# Side-chain substitutions in a minibinder against a DUF600 family protein

Target, a DUF600 family protein (possibly a single domain of it): MNAKDISGEGLDERLTSALPALYHRIGQSLIDAVPTDQCEIWLNFEIIKNVWSGWAFYRKPSGSYGYLEIPDDAEAALLEMHQLFAQWHHALWTSLTFHLDPENKMEIELGYEQLSEDEFIDSPGREQAWQDRYLGADAQIDWQSY

Starting binder, 74 residues: GPIWFYIIKVELTEETEAFIYYILSRLDKMNPRYREAVEEIRKSLKDKIREHPNSRLEFVVTDLGLEIRIKKID

Predicted starting complex, target first:
């Protein structure tokens, strides 16, 4: 795992020393939660102040995507990561996209959109845009797995 | 099941009480189907905060309706 996927420039040493363990907790808890062997996993996490939201998806052998609530252990790691950024970095992300490829390579992308509370609470368009971008406009999601 | 949903989560504390009322107000305006669940929580929020230490609210917002859960934070 490599901090280069999240720009490491300007990060405080206390933050960069803690991130690898947090990334491992997020990835391992997602791997543990999916119902099948080795599969591609995505997670979207959004947070402002004291409110957060997110989903996870895994690629089924059929090519459709299964839905997964973010596991408690992954959620705890994400909240801790957010607090560490608030404490030790001058910019605070409001969204995170996690991707684990079939070879267990992990990638994390941070977003800094400054959403109002109204925009955050009323999120269906933003959620569809995320799915289109990361899963593809033709992605078929099996919400029955929820 | 639903065509879409999302889950909004917030700690259930005195410090977040005002923001929880704000979330409830916004959800009430979004869809008439959410009103019954919103009103149930609005009427009892202070009691819920007292009765459920170290917990969070989860708003499961769907095209079919709104479910509100209380979960303990571990």
């Amino acid at each position: 795992m490599n901090a280069k996927d999240i720009s490491g420039e300007g990060l405080d040493e206390r933050l960069t020393s803690a991130l690898p363990a947090l990334y491992h907790r997020i990835g391992q808890s997602l791997i543990d939660a999916v119902p099948t062997d080795q599969c591609e996993i995505w997670l979207n996490f959004e947070i402002i102040k004291n409110v957060w939201s997110g989903w996870a998806f895994y690629r089924k052998p059929s090519g459709s995507y299964g839905y997964l609530e973010i596991p408690d252990d992954a959620e705890a790691a994400l909240l801790e990561m957010h607090q560490l950024f608030a404490q030790w970095h001058h910019a605070l992300w409001t969204s995170l996209t996690f991707h684990l490829d079939p070879e267990n390579k992990m990638e994390i992308e941070l977003g800094y959109e400054q959403l109002s509370e109204d925009e955050f609470i009323d999120s269906p368009g933003r959620e569809q845009a995320w799915q289109d971008r990361y899963l593809g406009a033709d992605a078929q999601i099996d919400w029955q797995s929820y | 099941g639903p065509i879409w949903f999302y889950i909004i989560k917030v700690e259930l504390t005195e410090e977040t009480e005002a923001f929880i009322y704000y979330i409830l107000s916004r959800l009430d305006k979004m869809n008439p189907r959410y009103r019954e669940a919103v009103e149930e929580i609005r009427k009892s929020l202070k009691d819920k905060i007292r009765e459920h230490p170290n917990s969070r609210l989860e708003f499961v917002v769907t095209d079919l309706g709104l479910e509100i859960r209380i979960k303990k934070i571990d």

The site combined a target strand running from Val51 to Trp55, a helical stretch from Glu117 to Ile121, an acidic patch (Glu69, Asp72 and Glu75) and a loop bearing Trp143. The binder's first strand paired with the target strand through backbone hydrogen bonds, while its first helix lay against the helical stretch. All structures and binding outcomes described here were computed, and none was measured experimentally. Each round introduced substitutions into the running best, initially the starting binder, and was compared with it.

## The binder's first strand

Round 1 tested K9V. Binder Lys9 had paired with the backbone of target Trp52, rested against that residue and formed a salt bridge with target Glu75. Carrying K9V, the modelled complex appeared less stable than the running best. No reliable binding pose was obtained, but valine lacks both the reach and the charge to engage Glu75, which may explain the loss.

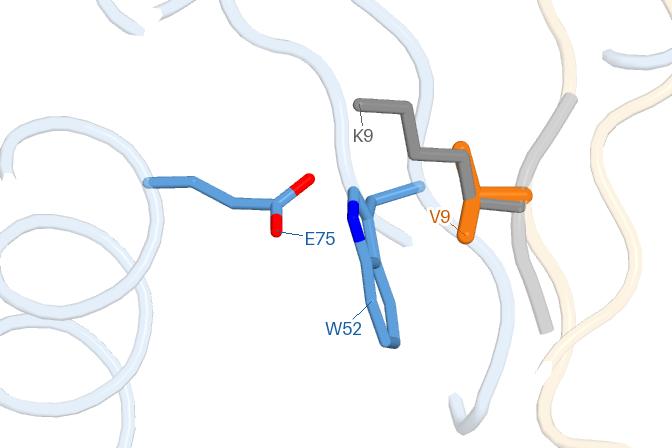
K9V is shown beside target Trp52 and Glu75, with the old side chain in gray, the new one in orange and target residues in blue. Throughout, dashed lines are the polar contacts of just the one model drawn; the text counts only contacts that most of the models share.

Round 2 introduced V10H at a binder valine that lay against target Val51. The variant's predicted grip on the target was looser than before. Its placement was uncertain, although a larger, more polar ring plausibly suited this hydrophobic contact poorly.

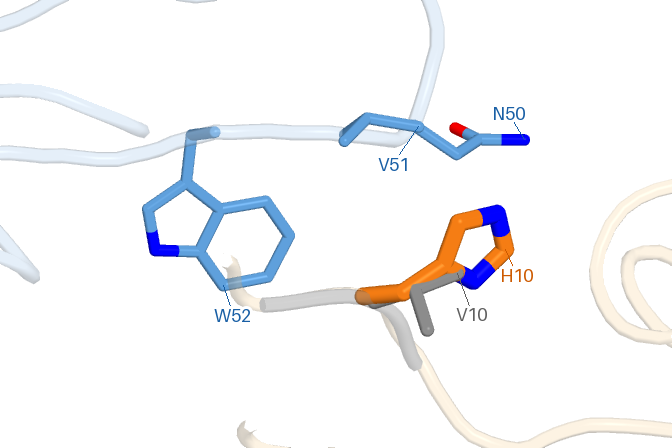
V10H is shown with target Asn50, Val51 and Trp52.

In round 3, I8M replaced a binder isoleucine that contacted target Ile121. With this substitution, contact with the target was expected to weaken, and the starting binder remained the running best. The variant could not be positioned with confidence. Methionine may have supported the strand less well than the stiffer, β-branched isoleucine.

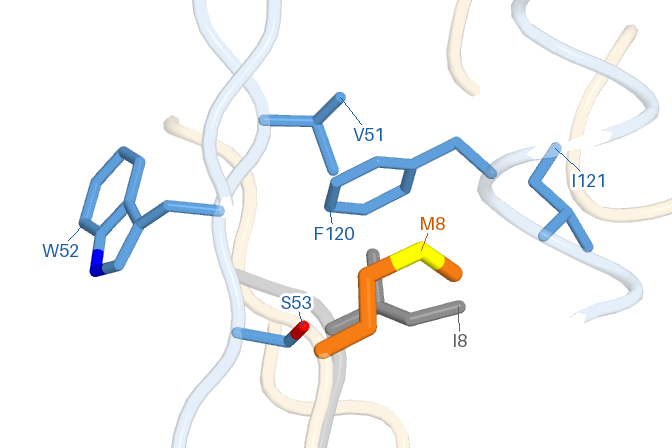
I8M is shown near target Val51, Ser53, Phe120 and Ile121.

Round 4 tested Y6K. Binder Tyr6 had rested against target Trp55, Ile121 and Pro124 and hydrogen-bonded to the Ile121 backbone. The modelled complex appeared far more stable than the running best, and Y6K was carried forward. Lys6 formed a salt bridge with target Glu127 and hydrogen bonds to target Ser123 and the Phe120 backbone, while binder Lys71 gained a salt bridge with target Asp72. A flexible, positive side chain probably suited this cluster of oxygen atoms well enough to outweigh repulsion from nearby target Arg126.

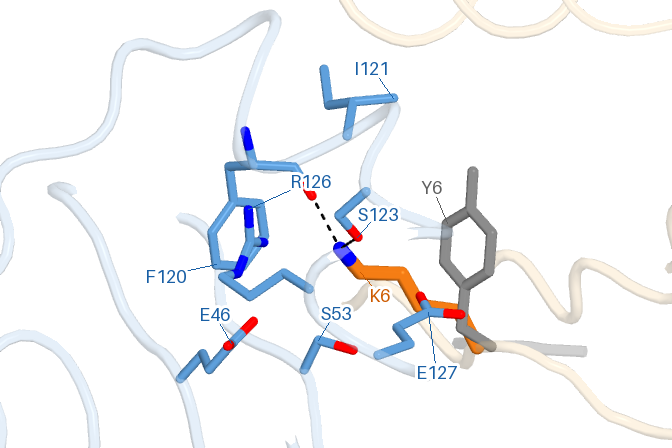
Y6K is shown among target Phe120, Ile121, Ser123, Arg126 and Glu127.

## The strand and its flanking helix and loops

Round 5 combined I8V+E11D+M30E+R69N. Binder Ile8, Glu11 and Met30 had contacted target Ile121, Trp52 and Asp122, respectively, and binder Arg69 had formed a salt bridge with target Glu69. The predicted grip was far looser than before. Val8 and Asp11 only grazed the target, Glu30 and Asn69 made no lasting contact, and several other contacts rearranged. Shorter side chains and a more negative binder probably suited this acidic surface poorly, although no single substitution could be blamed.

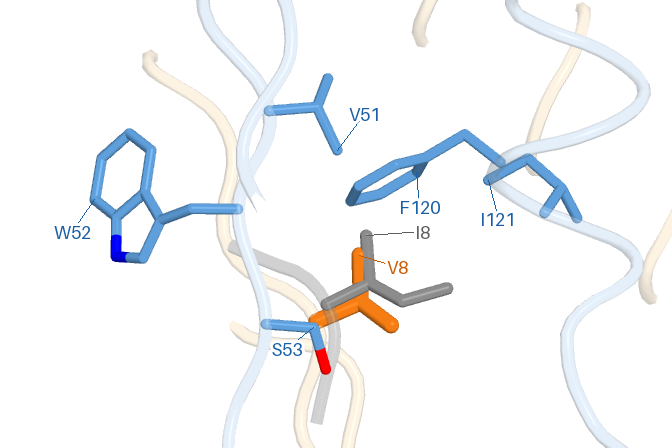
I8V is shown with target Val51, Trp52, Ser53 and Ile121.

Round 6 applied I3Y+V10N+I23Y+R69Y. Binder Ile3 had brushed target Trp143, Val10 and Ile23 had rested on target Val51 and Ile121, and Arg69 had paired with target Glu69. Contact with the target was predicted to weaken greatly. No dependable pose emerged, so the contacts could not show whether added bulk, added polarity or lost charge mattered most.

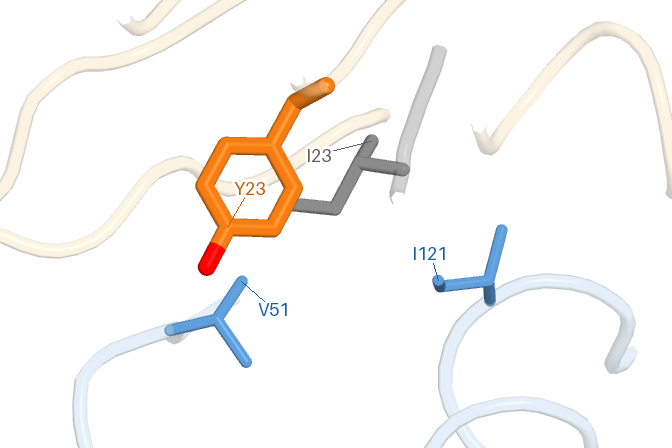
I23Y is shown with target Val51 and Ile121, the variant being superimposed on the earlier design's pose.

Round 7 tested F5I in the binder's N-terminal loop, where Phe5 made only glancing contact with target Trp55. Carrying F5I, the modelled complex appeared more stable, and this variant became the running best. Ile5 formed a backbone hydrogen bond to Trp55 and settled against target Tyr67 and Trp143, although binder Lys6 lost its bond to target Ser123. A β-branched residue may have favored the extended backbone needed to prolong the strand pairing.

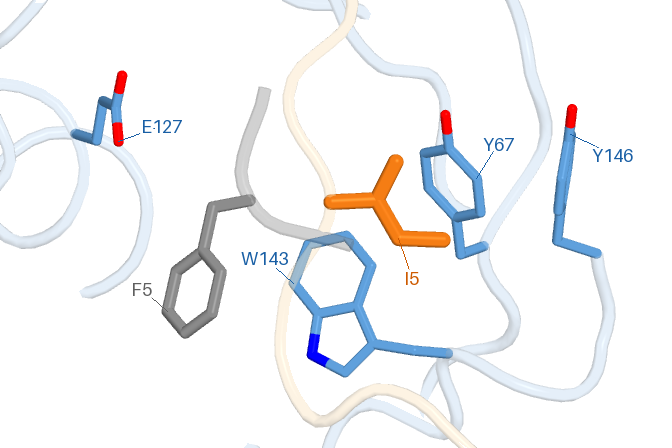
F5I is shown near target Tyr67, Trp143 and Tyr146.

Round 8 introduced N31D at a binder loop residue with no persistent target contact. The computed grip was no tighter or looser than before, and Asn31 was retained. Asp31 also stayed clear of the target, which likely explained why the added charge mattered little.

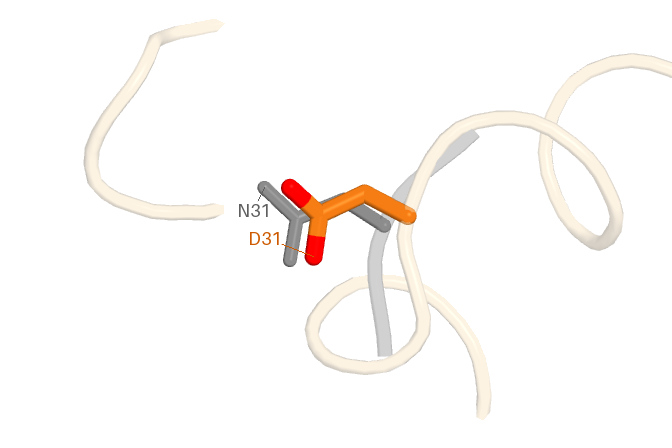
N31D is shown with no target residue close enough to be drawn.

Round 9 tested K6R. Binder Lys6 had hydrogen-bonded to the backbone of target Phe120 and Ile121 and paired with target Glu127. Contact with the target was expected to persist essentially unchanged, and lysine was kept. Arg6 preserved these interactions and added hydrogen bonds to target Ser53 and Ser123, while binder Ile8 and Met30 lost their packing against target Ile121 and Asp122. Either positive side chain apparently met the needs of this position.

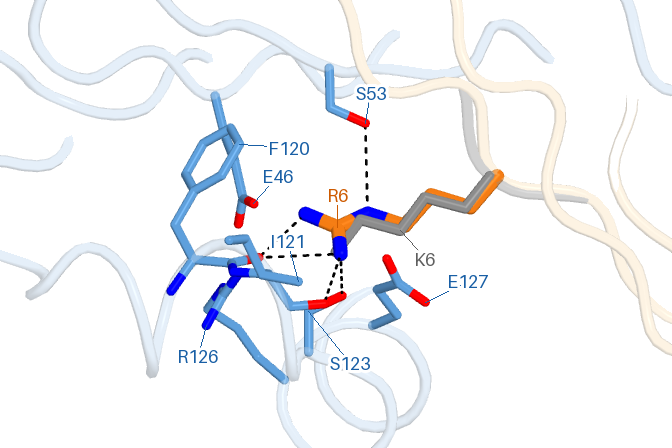
K6R is shown among target Ser53, Phe120, Ile121, Ser123 and Glu127.

## The first helix and the adjoining strand

Round 10 combined I3R+K9F+F19Y+Y22Q. Binder Ile3 had made a backbone hydrogen bond to target Trp143, and Lys9 had engaged target Trp52 and Glu75. In the binder helix, Phe19 had contacted target Val51 and Glu117, and Tyr22 target Glu117, Asp118 and Ile121. The modelled complex appeared less stable than the running best. Arg3 and Tyr19 kept the earlier contacts, but Phe9 lost the Glu75 salt bridge and Gln22 scarcely reached Glu117. Binder Arg26 also lost its salt bridge with Asp118, and binder Ile5 its bond to target Trp55, suggesting a cumulative loss of polar interactions.

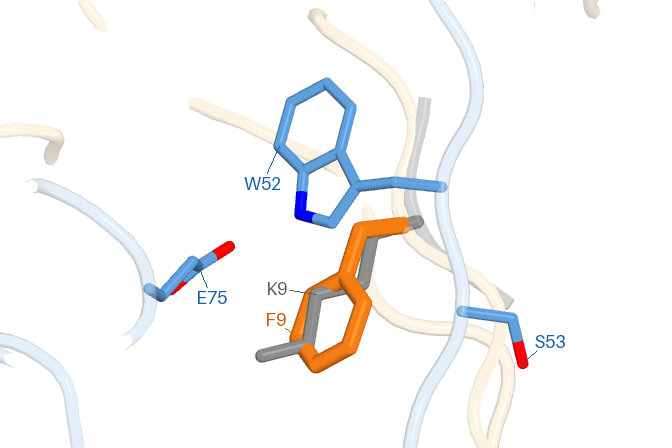
K9F is shown with target Trp52, Ser53 and Glu75.

Round 11 applied K9T+V10T+F19S+R26K. Binder Lys9 and Arg26 had formed salt bridges with target Glu75 and Asp118, while Val10 and Phe19 had both lain against target Val51. The variant's predicted grip was much looser than before. Its pose was unresolved, but smaller or more polar side chains may have stripped away hydrophobic contact along with the pairing to Glu75.

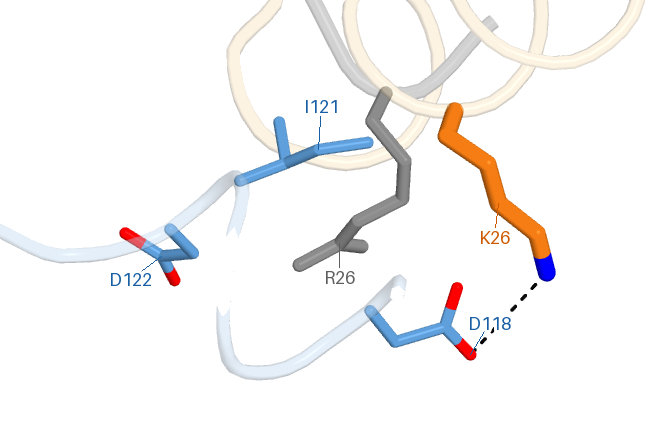
R26K is shown beside target Asp118, Ile121 and Asp122.

Round 12 introduced I3T+K6L+Y22M+I23R. Binder Ile3 had bonded to target Trp143, Lys6 to target Glu127 and nearby backbone, and Tyr22 to target Asp118, while Ile23 had touched target Val51 and Ile121. Contact was expected to weaken sharply. Thr3 kept its backbone bond and Arg23 gained one to Ile121, but Leu6 merely leaned on target Trp55 and Met22 lost the Asp118 bond. Removal of the charge at position 6 was a plausible contributor, though this round did not isolate it.

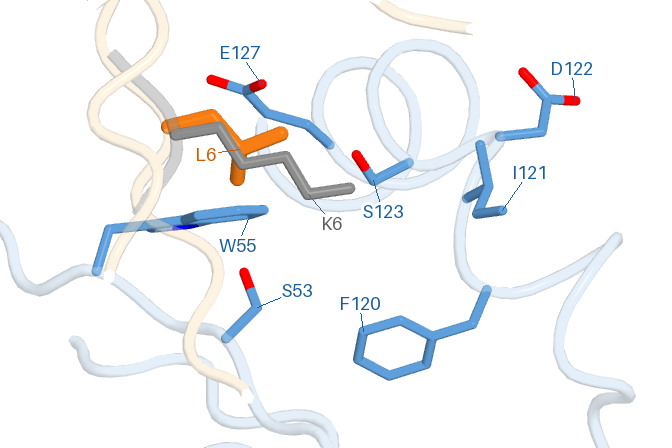
K6L is shown with target Trp55, Phe120, Ile121 and Glu127.

Round 13 tested I23L at the binder isoleucine that spanned target Val51 and Ile121. The modelled complex appeared about as stable as the running best, which was retained. Leu23 contacted only Ile121. Elsewhere, binder Lys6 regained its bond to target Ser123 and binder Tyr22 lost its packing against target Glu117, small changes that may have offset one another.

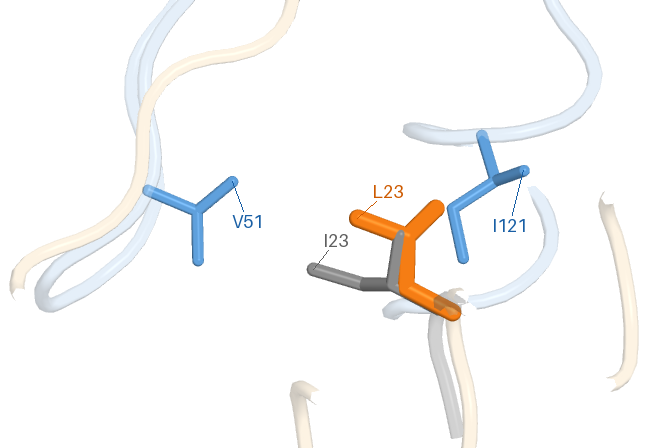
I23L is shown beside target Val51 and Ile121.

Round 14 placed I23T at the same contact with target Val51 and Ile121. The predicted grip was neither tighter nor looser, and Ile23 stayed. Thr23 still rested on Ile121, suggesting that contact with Val51 from this position was dispensable.

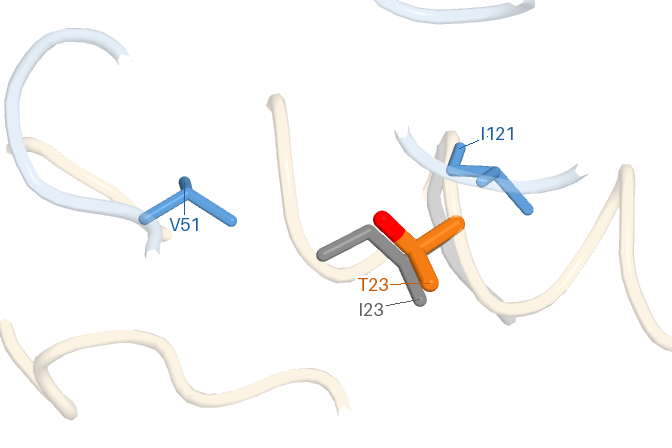
I23T is shown beside target Val51 and Ile121.

## Charged contacts and the edges of the interface

Round 15 combined I3M+K6L+V10M+R26Q. Binder Ile3 and Val10 had contacted target Trp143 and Val51, while Lys6 and Arg26 had paired with target Glu127 and Asp118. With these substitutions, contact was predicted to weaken greatly. The methionines still touched Trp143 and Val51, but Leu6 and Gln26 only skimmed the target, and binder Ile5 lost its bond to target Trp55. The missing salt bridges offered a likely, though unisolated, explanation.

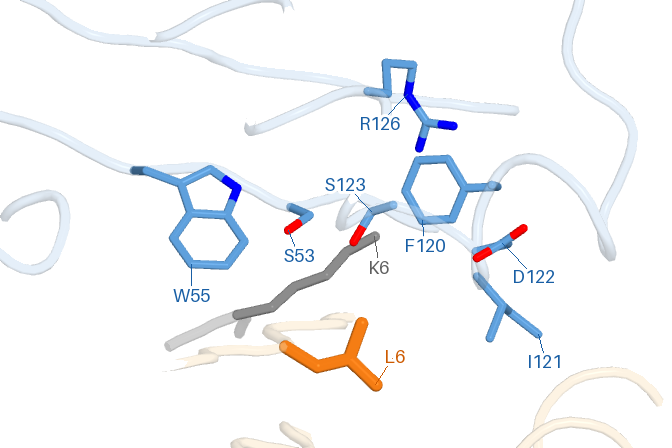
K6L is shown near target Phe120, Ile121, Ser123 and Arg126.

Round 16 tested K6M alone, replacing the binder lysine that engaged target Glu127 and the Phe120 and Ile121 backbone. Carrying K6M, the modelled complex appeared far less stable than the running best. Met6 made only marginal contacts, and binder Met30 parted from target Asp122. Because methionine approaches lysine in length and flexibility, the result pointed to the charged, hydrogen-bonding tip as the important feature.

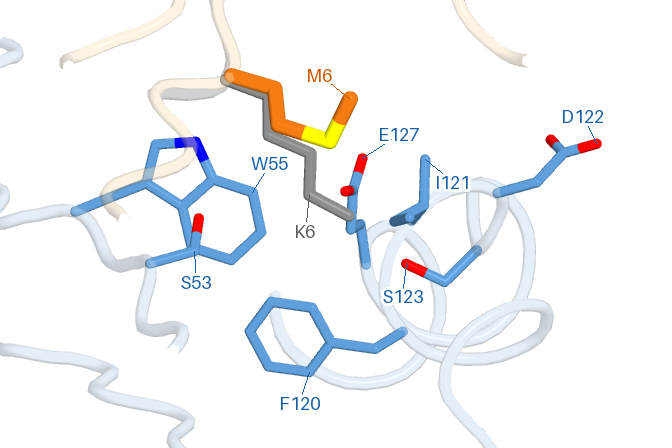
K6M is shown with target Ser53, Phe120, Ile121 and Glu127.

Round 17 applied I3S+T16N+F19L+R56H. Binder Ile3 had bonded to target Trp143, Thr16 had touched target Asn50, and Phe19 had lain on target Val51 and Glu117. Binder Arg56 had contacted target Trp52 and formed salt bridges with target Asp72 and Glu75. The predicted grip was tighter than before, and the whole set was carried forward. Asn16 added a hydrogen bond to Asn50, while Ser3, Leu19 and His56 retained contact with Trp143, Val51 and Trp52, respectively. The new bond may have helped, but the contacts did not fully explain the gain, since the Arg56 salt bridges and the packing of binder Val10 on Val51 were lost.

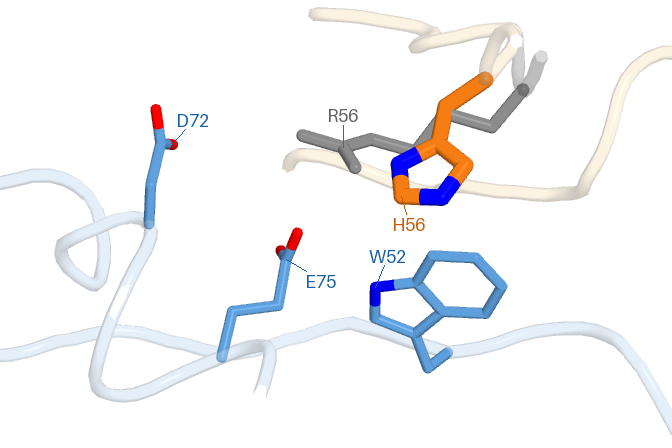
R56H is shown with target Trp52, Asp72 and Glu75.

Round 18 introduced W4P+K6R+S25D+K46P. Binder Trp4 had rested on target Trp143 and Lys6 had engaged target Phe120, Ile121, Ser123 and Glu127, whereas binder Ser25 and Lys46 had no regular partner on the target. Contact was expected to weaken, and the set was not kept. Pro4 still touched Trp143, but binder Ser3 lost its bond to that residue, and Arg6 lacked the Glu127 salt bridge. As K6R alone had been neutral, the accompanying substitutions may have disturbed the binder's geometry, for example through the proline placed in its second helix.

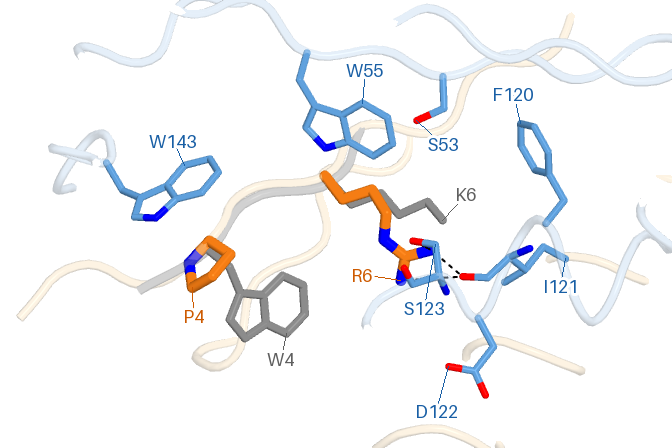
K6R and W4P are shown with target Trp55, Ile121, Ser123 and Trp143.

## The interface as a whole

The overall best design came from round 17 and carried I3S+F5I+Y6K+T16N+F19L+R56H. It was predicted to bind far better than the starting binder, with a confidently modelled interface.

Final binder: GPSWIKIIKVELTEENEALIYYILSRLDKMNPRYREAVEEIRKSLKDKIREHPNSHLEFVVTDLGLEIRIKKID

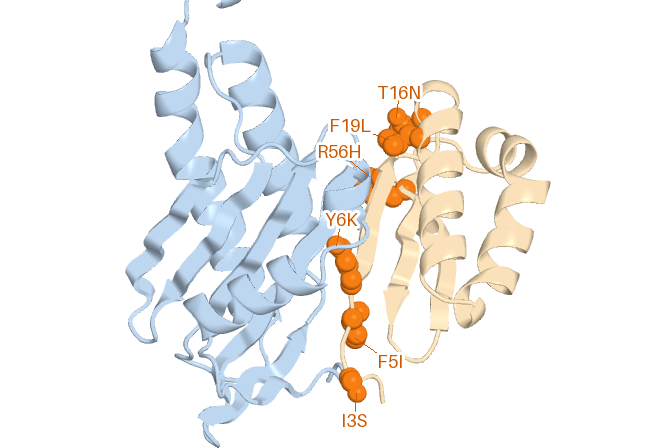
The whole final complex is shown with the target in pale blue, the binder in pale orange and the side chains that differ from the start as orange spheres.

The predictions favored a binder strand paired with target Trp52 to Trp55, with positive side chains reaching the surrounding acids. The clearest preference was for lysine or arginine at binder position 6, directed at target Glu127 and nearby backbone oxygens. Single substitutions also supported isoleucine at binder positions 5 and 8, lysine at 9 and valine at 10.

Evidence from combined substitutions was less direct, but was consistent with keeping binder Tyr22 and Arg26 against target Asp118, and binder Arg69 against target Glu69. Binder Ser3, Asn16, Leu19 and His56 were favored only as a group, while position 23 tolerated isoleucine, leucine or threonine. The predictions argued against an uncharged residue at position 6, loss of the lysine at 9 and polar replacements at 10. More tentatively, they disfavored added negative charge facing this acidic site and proline within a binder helix.